# A Nanobody Against a Sulfur Carrier Protein: Side Chains at a Mixed Surface

## The target and its site

The target is the sulfur carrier subunit of molybdopterin synthase from *Symbiobacterium thermophilum*. It is a small protein whose flexible C-terminal tail ends in two glycines and carries the sulfur used to build the molybdenum cofactor. The binder is a nanobody. Structures and binding changes alike came from a computational model judging predicted interfaces, not from measurement. Residues are numbered sequentially along each chain, not by an antibody scheme.

Target: MVVKLFGNLRLHGGGSRVEVDLGEGRTVADLLDRLFALHPALRPHVVTPEGDALLPHVNIMLNGRLIRDLQGLQTPVSEQDSVAIFPPSAGG

Starting nanobody: QVQLVESGGGLVQAGGSLRLSCAASGFTSPPDILYWYRQAPGKEREWVAAIDILEGDTEYADSVKGRFTISRDNAKNTVYLQMNSLKPEDTAVYYCYVGQEDEYWGQGTQVTVSA

In silico complex, binder last:
């Protein structure tokens, strides 16, 4: 599946799009673990050190829906889905 | 001081079009990401679209994909939301939003779509 990276996340993820194999993973949290295995520099810019929450003002969209409006990091995901990650704004 | 000002709302018949503007000022550096949200009467505020101001990449809510287009004019520090094929369900107050250390919301602009 494809994860789209916005803003400065592209610097840490090697580009604007990352192909991620979900494997046996079932949730956005599982997808993120796979993504961070590919690009470890992304982790501190996306999740808390505990990995149980998004950083303030980080947004993740699943097929055009914010995951905070769904089940958060426990939102179900499949290989057919599209995920976009937005960092906090770099301004002011 | 930071300001976000929406404009361009109004009354339009179903099937019609409107273009909303969000003018941003007072940021020490331009925001990277700008979002559009909307809130219909009696409902929670919902996300509509987002733009990466630097790269121009966009993302849309399912309910508006193919009908709405977000864009920007760097010279004017303004982001636009072109809304086509409007439906009564699109009736809401539309807000632009920037999430930095603090949350910045515009005042909102009313869009009303009549049958």

The site combined three kinds of surface. The target's tail, P87 to G92, offered backbone groups and little side chain. Beside it lay a greasy patch that included F6, M61, L66 and F86. Around these sat the basic residues K4 and R10, with the polar H57 and N59 nearby.

In the starting model, the nanobody's CDR1 and CDR3 lay along the tail, with D32 and G99 bonded to S89. Its CDR2 supplied acids: D52 and E55 faced the target's R10, and E59 faced K4. Framework residues Y37 and W47 covered L66. Each round below changed the best sequence so far, called the parent sequence.

## Round 1: I33→Y

I33→Y, in CDR1, was predicted to be deleterious, and the parent sequence stayed as it was. I33 had rested against the target's F86 and P87, a purely greasy contact. The model gave no reliable placement for Y33. Tyrosine is larger and carries a polar hydroxyl, so it may have fitted this hydrophobic spot poorly.

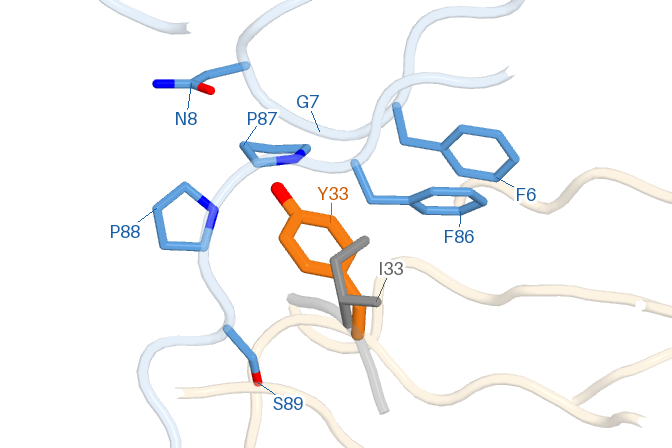
I33→Y near the target's F86 and P87, with the old side chain in gray, the new one in orange and target residues in blue. Dashes in these pictures mark polar contacts in a single prediction; the text counts only contacts that most of the models share.

## Round 2: P31→E

The CDR1 change P31→E was predicted to be deleterious against the same parent sequence, and was dropped. P31 had only grazed the target's S89 and G91, so little contact was at stake. E31 could not be placed with confidence. One possible reason is that glutamate brought a negative charge to a stretch of tail with no basic side chain to pair with it.

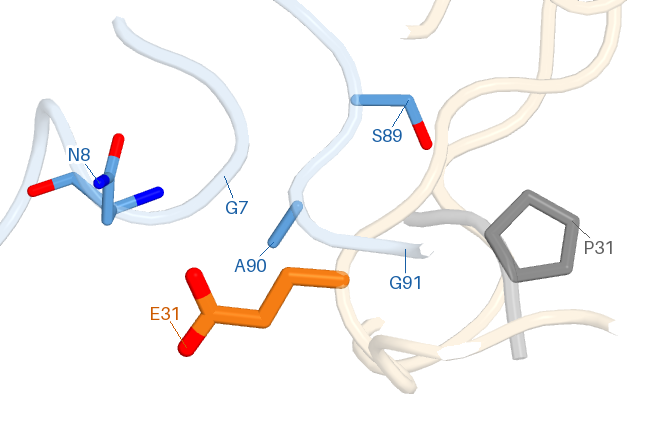
P31→E laid onto the earlier design's pose, near the target's S89, A90 and G91.

## Round 3: S29→G / E101→S

Together, S29→G in CDR1 and E101→S in CDR3 were predicted to be deleterious, so neither was kept. S29 had sat loosely beside the target's A90, G91 and G92, while the backbone of E101 had hydrogen-bonded to H57. Neither new residue was placed reliably. The contacts do not explain the loss, nor can it be divided between the two changes.

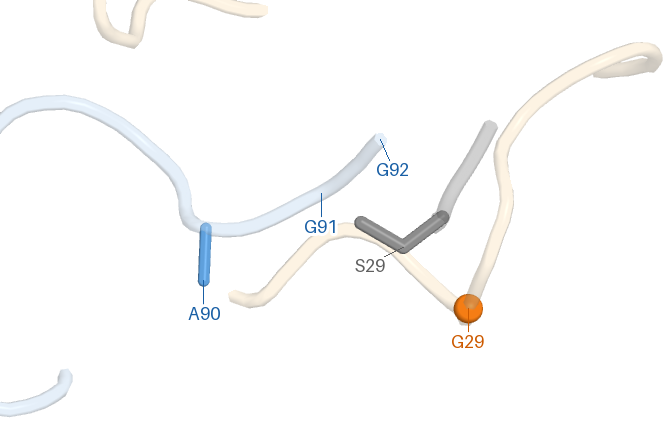
S29→G beside the target's A90, G91 and G92.

## Round 4: Y35→V

Y35→V, also in CDR1, was predicted to be deleterious, leaving the parent sequence unchanged. Y35 had done two jobs, hydrogen-bonding to the target's N59 and packing against M61. V35 had no dependable modelled position. Valine is smaller and has no hydroxyl, so it could not have made the bond to N59, which probably contributed to the loss.

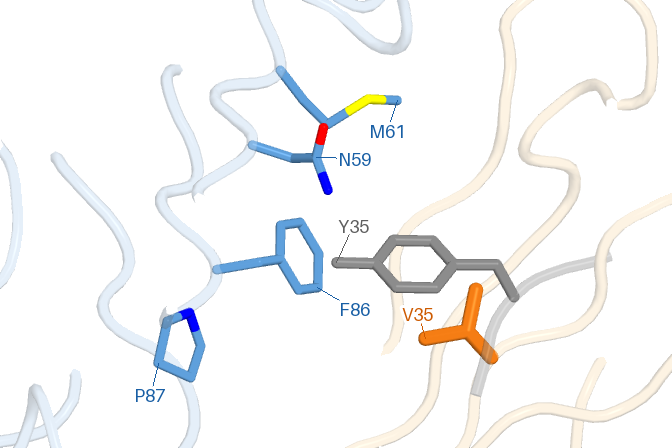
Y35→V near the target's N59 and M61.

## Round 5: D32→Y

At the tip of CDR1, D32→Y was predicted to be deleterious, and aspartate was retained. D32 had held the target's tail twice over: its backbone hydrogen-bonded to S89, and its side chain to the backbone of A90, against which it also packed. The position of Y32 was uncertain. The likely problem is that a bulky, neutral ring replaced a small acid.

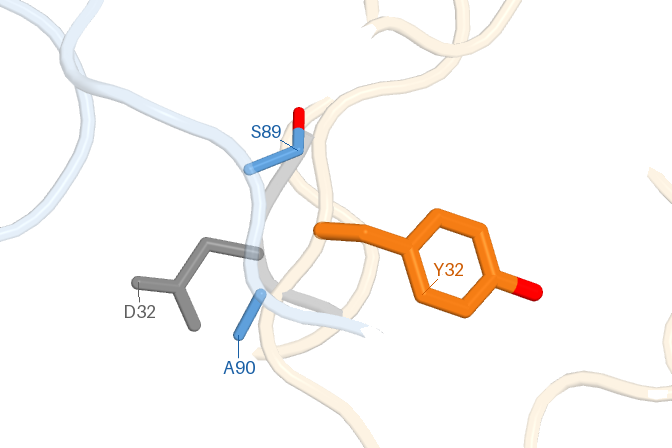
D32→Y beside the target's S89 and A90.

## Round 6: T58→A

T58→A, in CDR2, was predicted to be strongly beneficial, and A58 joined the parent sequence. Yet T58 had only brushed the target's K4 and F6, and A58 still only brushed F6. The new contacts appeared elsewhere: D32 gained a further hydrogen bond to S89, I33 now packed on S89, and Y35 on N59. Why a smaller, less polar residue at 58 should bring these about is not evident from the contacts.

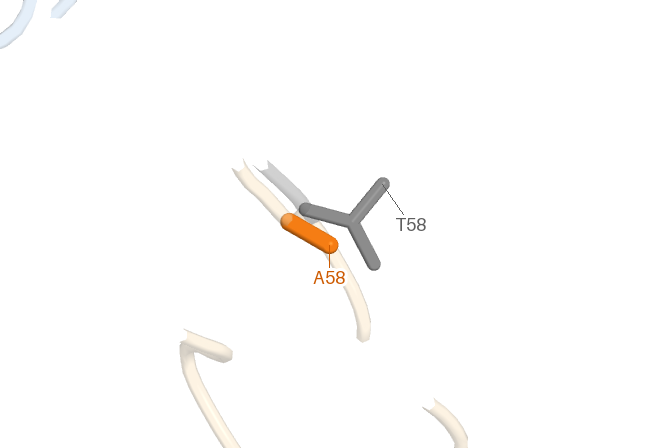
T58→A in CDR2, with no target residue close enough to be drawn.

## Round 7: D52→W / G99→Q

The pair D52→W in CDR2 and G99→Q in CDR3 was predicted to be strongly deleterious, and the parent sequence was retained. D52 had formed a salt bridge with the target's R10 and a hydrogen bond to the backbone of G7. G99 had paired backbone to backbone with S89.

The new model adopted a different binding mode. W52 packed on F6, G7, F86, S89 and A90 and hydrogen-bonded to the backbone of P87, while Q99 packed on R68. W52 touched more of the target, but being uncharged it could not replace the salt bridge, a plausible part of the loss. The pair leaves each change's share unknown.

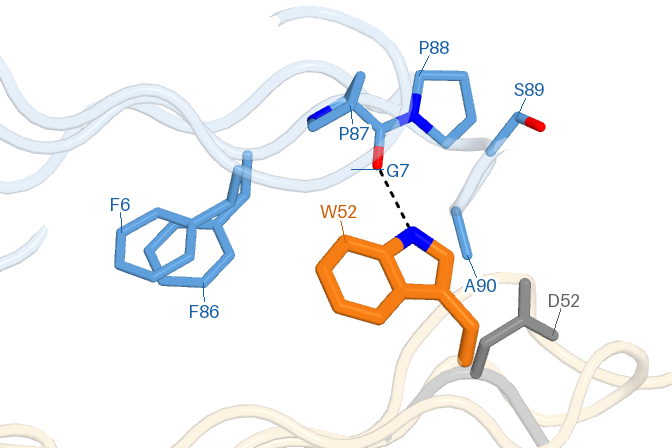
D52→W, with the old binder laid onto the new pose, near the target's F6, F86, P87, S89 and A90.

## Round 8: D52→S

Made alone, D52→S was predicted to be strongly deleterious, and the parent sequence kept its aspartate. The contacts at stake were again the salt bridge to the target's R10 and the hydrogen bond to the backbone of G7. The model was unsure where S52 would sit. Serine is polar but uncharged, so the salt bridge could not survive, which probably accounts for much of the penalty.

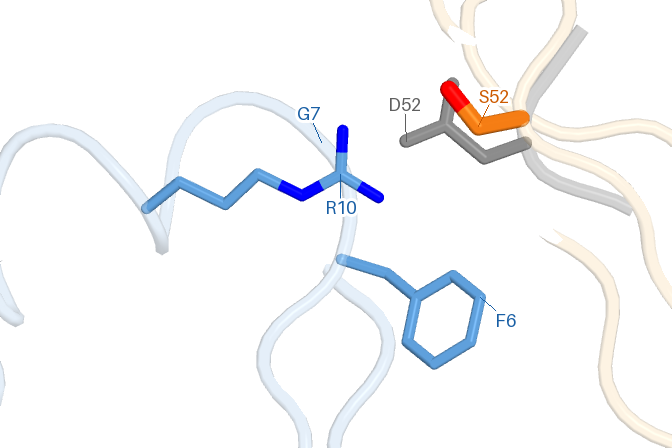
D52→S near the target's G7 and R10.

## Round 9: D32→Y / D52→V

Changing two acids at once, D32→Y / D52→V was predicted to be strongly deleterious, and neither change was adopted. D32 now made three hydrogen bonds to the target's S89 and A90, and D52 still bridged to R10 and bonded to G7. Neither replacement was confidently placed. Both lack the negative charge they replaced, which fits the earlier losses at each position, though their shares here cannot be separated.

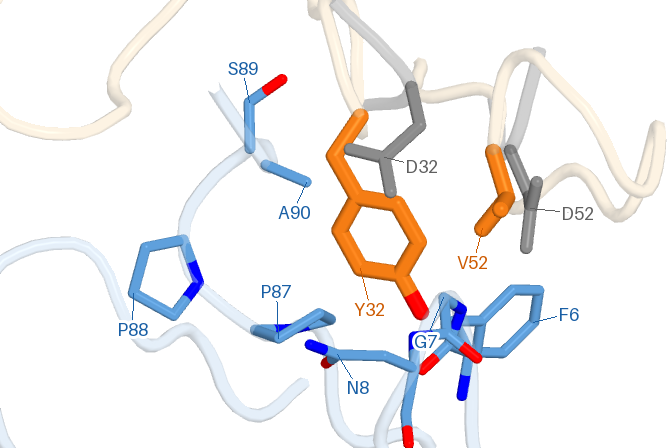
D32→Y and D52→V laid onto the earlier design's pose, near the target's F6, G7, S89 and A90.

## Round 10: S29→N / Q100→T

S29→N in CDR1 with Q100→T in CDR3 was predicted to be beneficial, and both changes entered the parent sequence. On paper, contacts were lost. S29 had packed on the target's G91 and hydrogen-bonded to the backbone of G92, whereas N29 only skimmed A90 and G91. Q100 had made hydrogen bonds to H57 and A90, whereas T100 simply packed on S89 and G91.

The one gain elsewhere was F27 packing on G91. These contacts do not account for the improvement, and the pair does not show which change mattered.

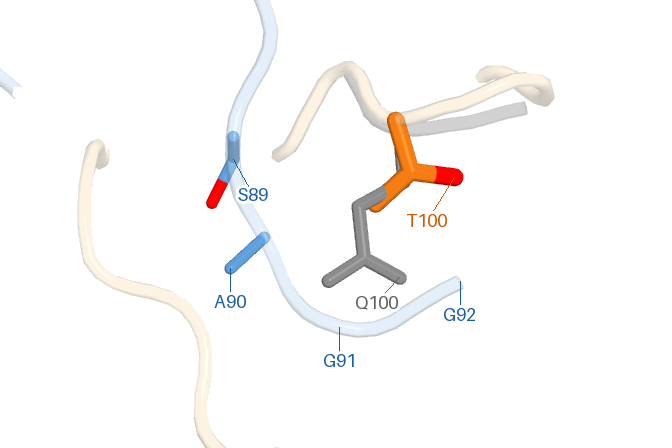
Q100→T near the target's S89, A90 and G91.

## Round 11: N29→G / D32→S

Two CDR1 changes, N29→G / D32→S, were predicted to be strongly deleterious, so the parent sequence held. G29 lay loosely by the target's G91 and G92, much as N29 had by A90 and G91. S32 kept the backbone bond to S89 and the side-chain bond to the backbone of A90, but lost the other bond to S89 and the packing on A90. F27 slid from G91 to G92. Serine is smaller and uncharged, which may explain the weaker hold at 32, but G29 may also have contributed.

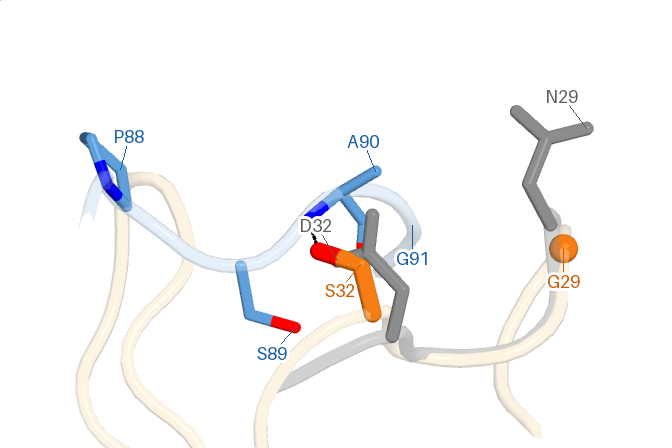
N29→G and D32→S along the target's S89, A90 and G91.

## Round 12: E55→V

E55→V, in CDR2, was predicted to be neutral, and E55 stayed. In the current parent sequence, E55 packed on the target's R10 without a salt bridge, and V55 packed there too. The nanobody's D57 lost its own salt bridge to R10, apparently at little cost. With packing as the only direct contact, the charge at 55 may have counted for little.

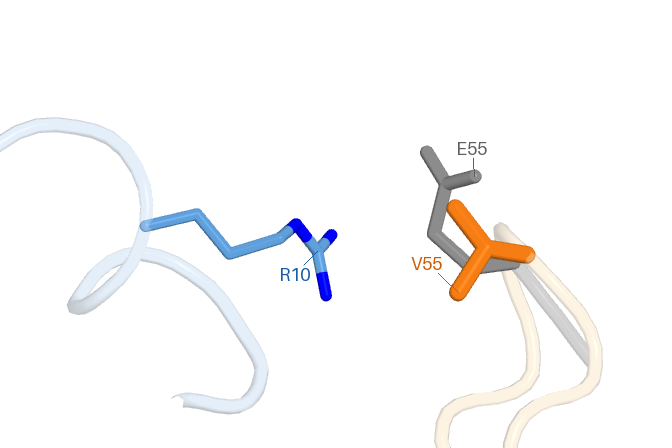
E55→V against the target's R10.

## Round 13: T100→P

In CDR3, T100→P was predicted to be strongly deleterious, and threonine remained. T100 had packed on the target's S89 and G91. P100 had no trustworthy modelled position, so its contacts are unknown. Packing alone hardly explains so large a loss; proline's rigid ring may have suited this loop badly.

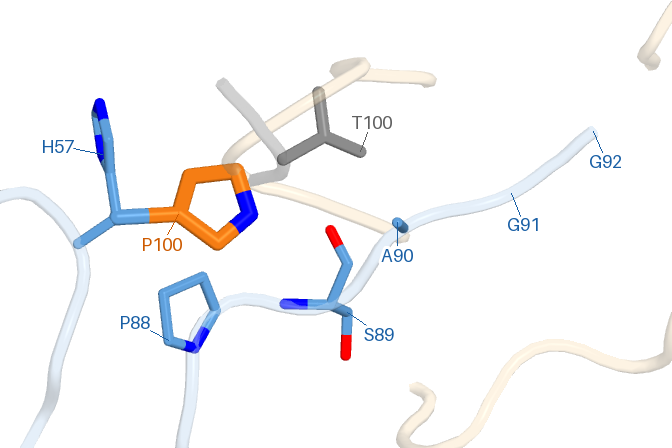
T100→P near the target's H57, S89 and G91.

## Round 14: Y97→K

Y97→K, at the base of CDR3, was predicted to be strongly deleterious and was not carried forward. Y97 had hydrogen-bonded to the target's H57, but K97 made no lasting contact with the target. The whole binding mode shifted: D32 lost its hydrogen bonds to S89 and A90, while I33 moved onto F6 and G7, and D52 packed on F6. A charged, flexible lysine was probably a poor substitute for an aromatic residue here.

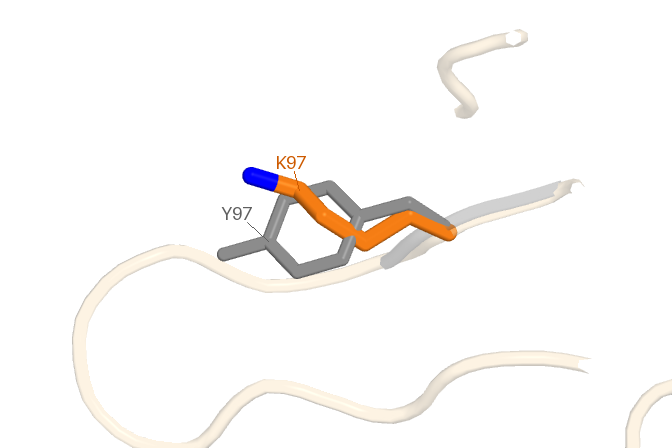
Y97→K, with the old binder laid onto the new pose and no target residue close enough to be drawn.

## Round 15: E59→Q

E59→Q, at the end of CDR2, was predicted to be strongly deleterious, so the glutamate was retained. E59 had formed a salt bridge with the target's K4 and packed on F6, A84 and F86. Q59 could not be located with confidence. Glutamine is nearly the same size but neutral, so the missing charge opposite K4 is the likeliest reason.

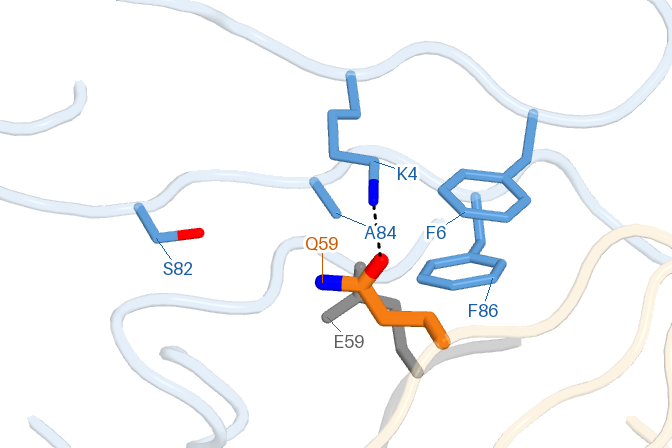
E59→Q near the target's K4, F6, A84 and F86.

## Round 16: A50→G / D52→S

The CDR2 pair A50→G / D52→S was predicted to be strongly deleterious, and neither change was kept. A50 had packed on the target's F86, and D52 had held R10 and G7. Both new residues were uncertainly placed. Since D52→S had been strongly deleterious by itself, losing the acid probably explains much of this result; what glycine added is unknown.

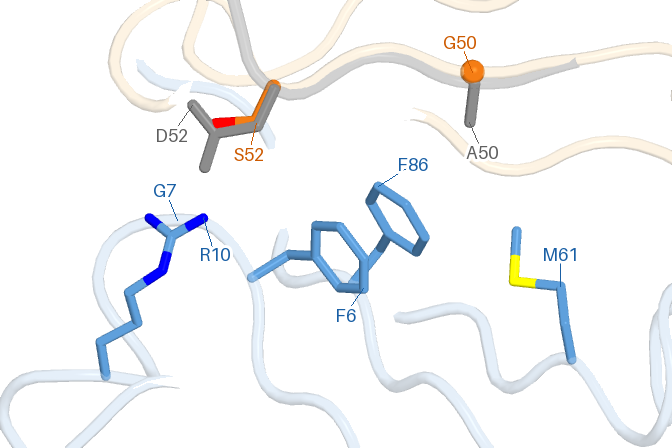
A50→G and D52→S laid onto the earlier design's pose, near the target's G7, R10 and F86.

## Round 17: I51→M

I51→M, in CDR2, was predicted to be neutral, and isoleucine stayed in the parent sequence. I51 had come only marginally close to the target's F86, and M51 did the same. Both side chains are hydrophobic and of similar size, which fits the absence of any clear change.

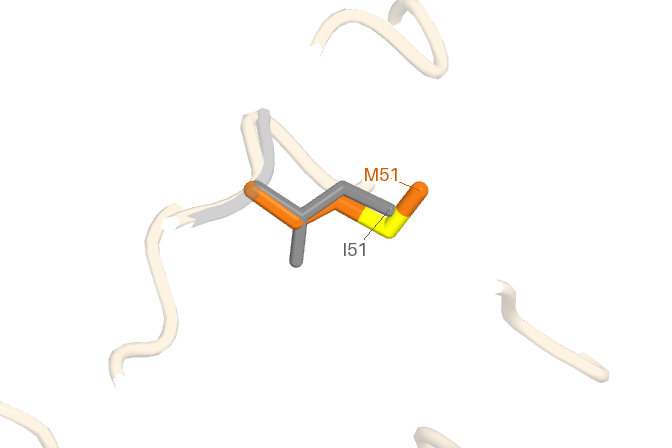
I51→M in CDR2, with no target residue close enough to be drawn.

## Round 18: G99→L

Tested alone in CDR3, G99→L was predicted to be strongly deleterious, and the parent sequence kept glycine. G99 had paired backbone to backbone with the target's S89. L99 had no settled position in the model. Leucine adds a bulky side chain where there had been none, and may have kept the two backbones apart.

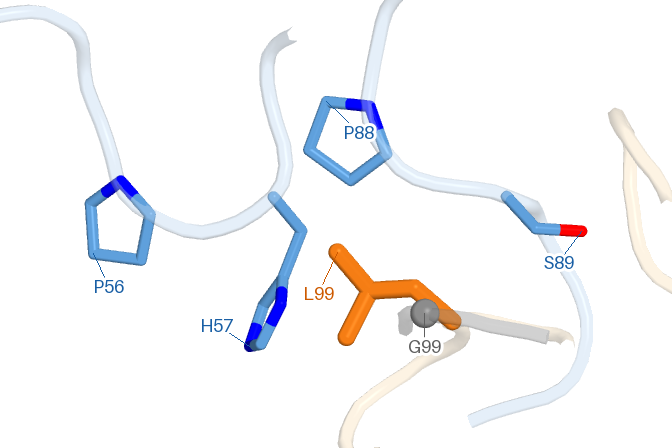
G99→L laid onto the earlier design's pose, near the target's H57, P88 and S89.

## Round 19: N29→Y / T100→S

N29→Y in CDR1 with T100→S in CDR3 was predicted to be beneficial, and both changes were carried forward. N29 had only skimmed the target's A90 and G91. Y29 packed on G91 and paired with it backbone to backbone. S100 gave up threonine's packing on S89 and G91, but its backbone bonded to H57. Tyrosine's larger surface may have helped at the tail, although the pair leaves each share open.

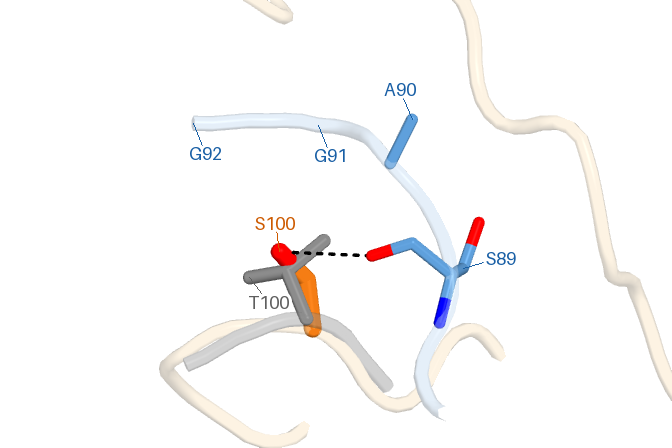
T100→S near the target's S89, A90 and G91.

## The final design

The best sequence was the product of round 19. It differed from the start by S29→Y, T58→A and Q100→S, and was predicted to be strongly beneficial overall.

Final nanobody: QVQLVESGGGLVQAGGSLRLSCAASGFTYPPDILYWYRQAPGKEREWVAAIDILEGDAEYADSVKGRFTISRDNAKNTVYLQMNSLKPEDTAVYYCYVGSEDEYWGQGTQVTVSA

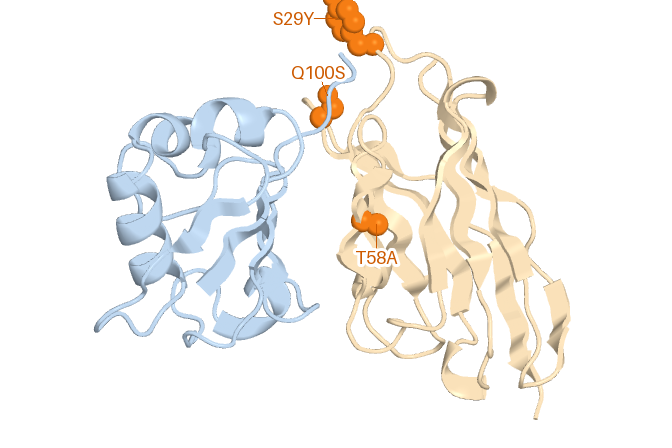
The whole final complex, with the target in pale blue, the binder in pale orange and the changed side chains as orange spheres.

## What this target wants from a binder

The predictions favor acids opposite the target's basic residues. Position 52 needs aspartate for R10 and G7, since serine alone was costly and no pair replacing this acid succeeded. Position 59 needs glutamate for K4; even neutral glutamine failed. Not every acid mattered equally, as valine was tolerated at 55.

Along the target's tail, the predictions favor a small acid at 32 and glycine at 99, where bulk should be avoided. Tyrosine at 29 and serine at 100 appeared in the best design, but only as a pair, so their separate value is unproven. Proline at 100 is best avoided.

On the greasier side, position 33 favors isoleucine over tyrosine, while 35 favors tyrosine, which serves both N59 and M61. Tyrosine at 97 is also worth keeping, since lysine there disturbed the whole binding mode. Framework residues Y37 and W47 covered L66 throughout but were never tested.

Two cautions remain. Alanine at 58 brought a large predicted gain with almost no contact of its own, while tryptophan at 52 made many contacts in a design that fared far worse. Here, the number of contacts was a poor guide; matched charge and fit at the tail were better ones.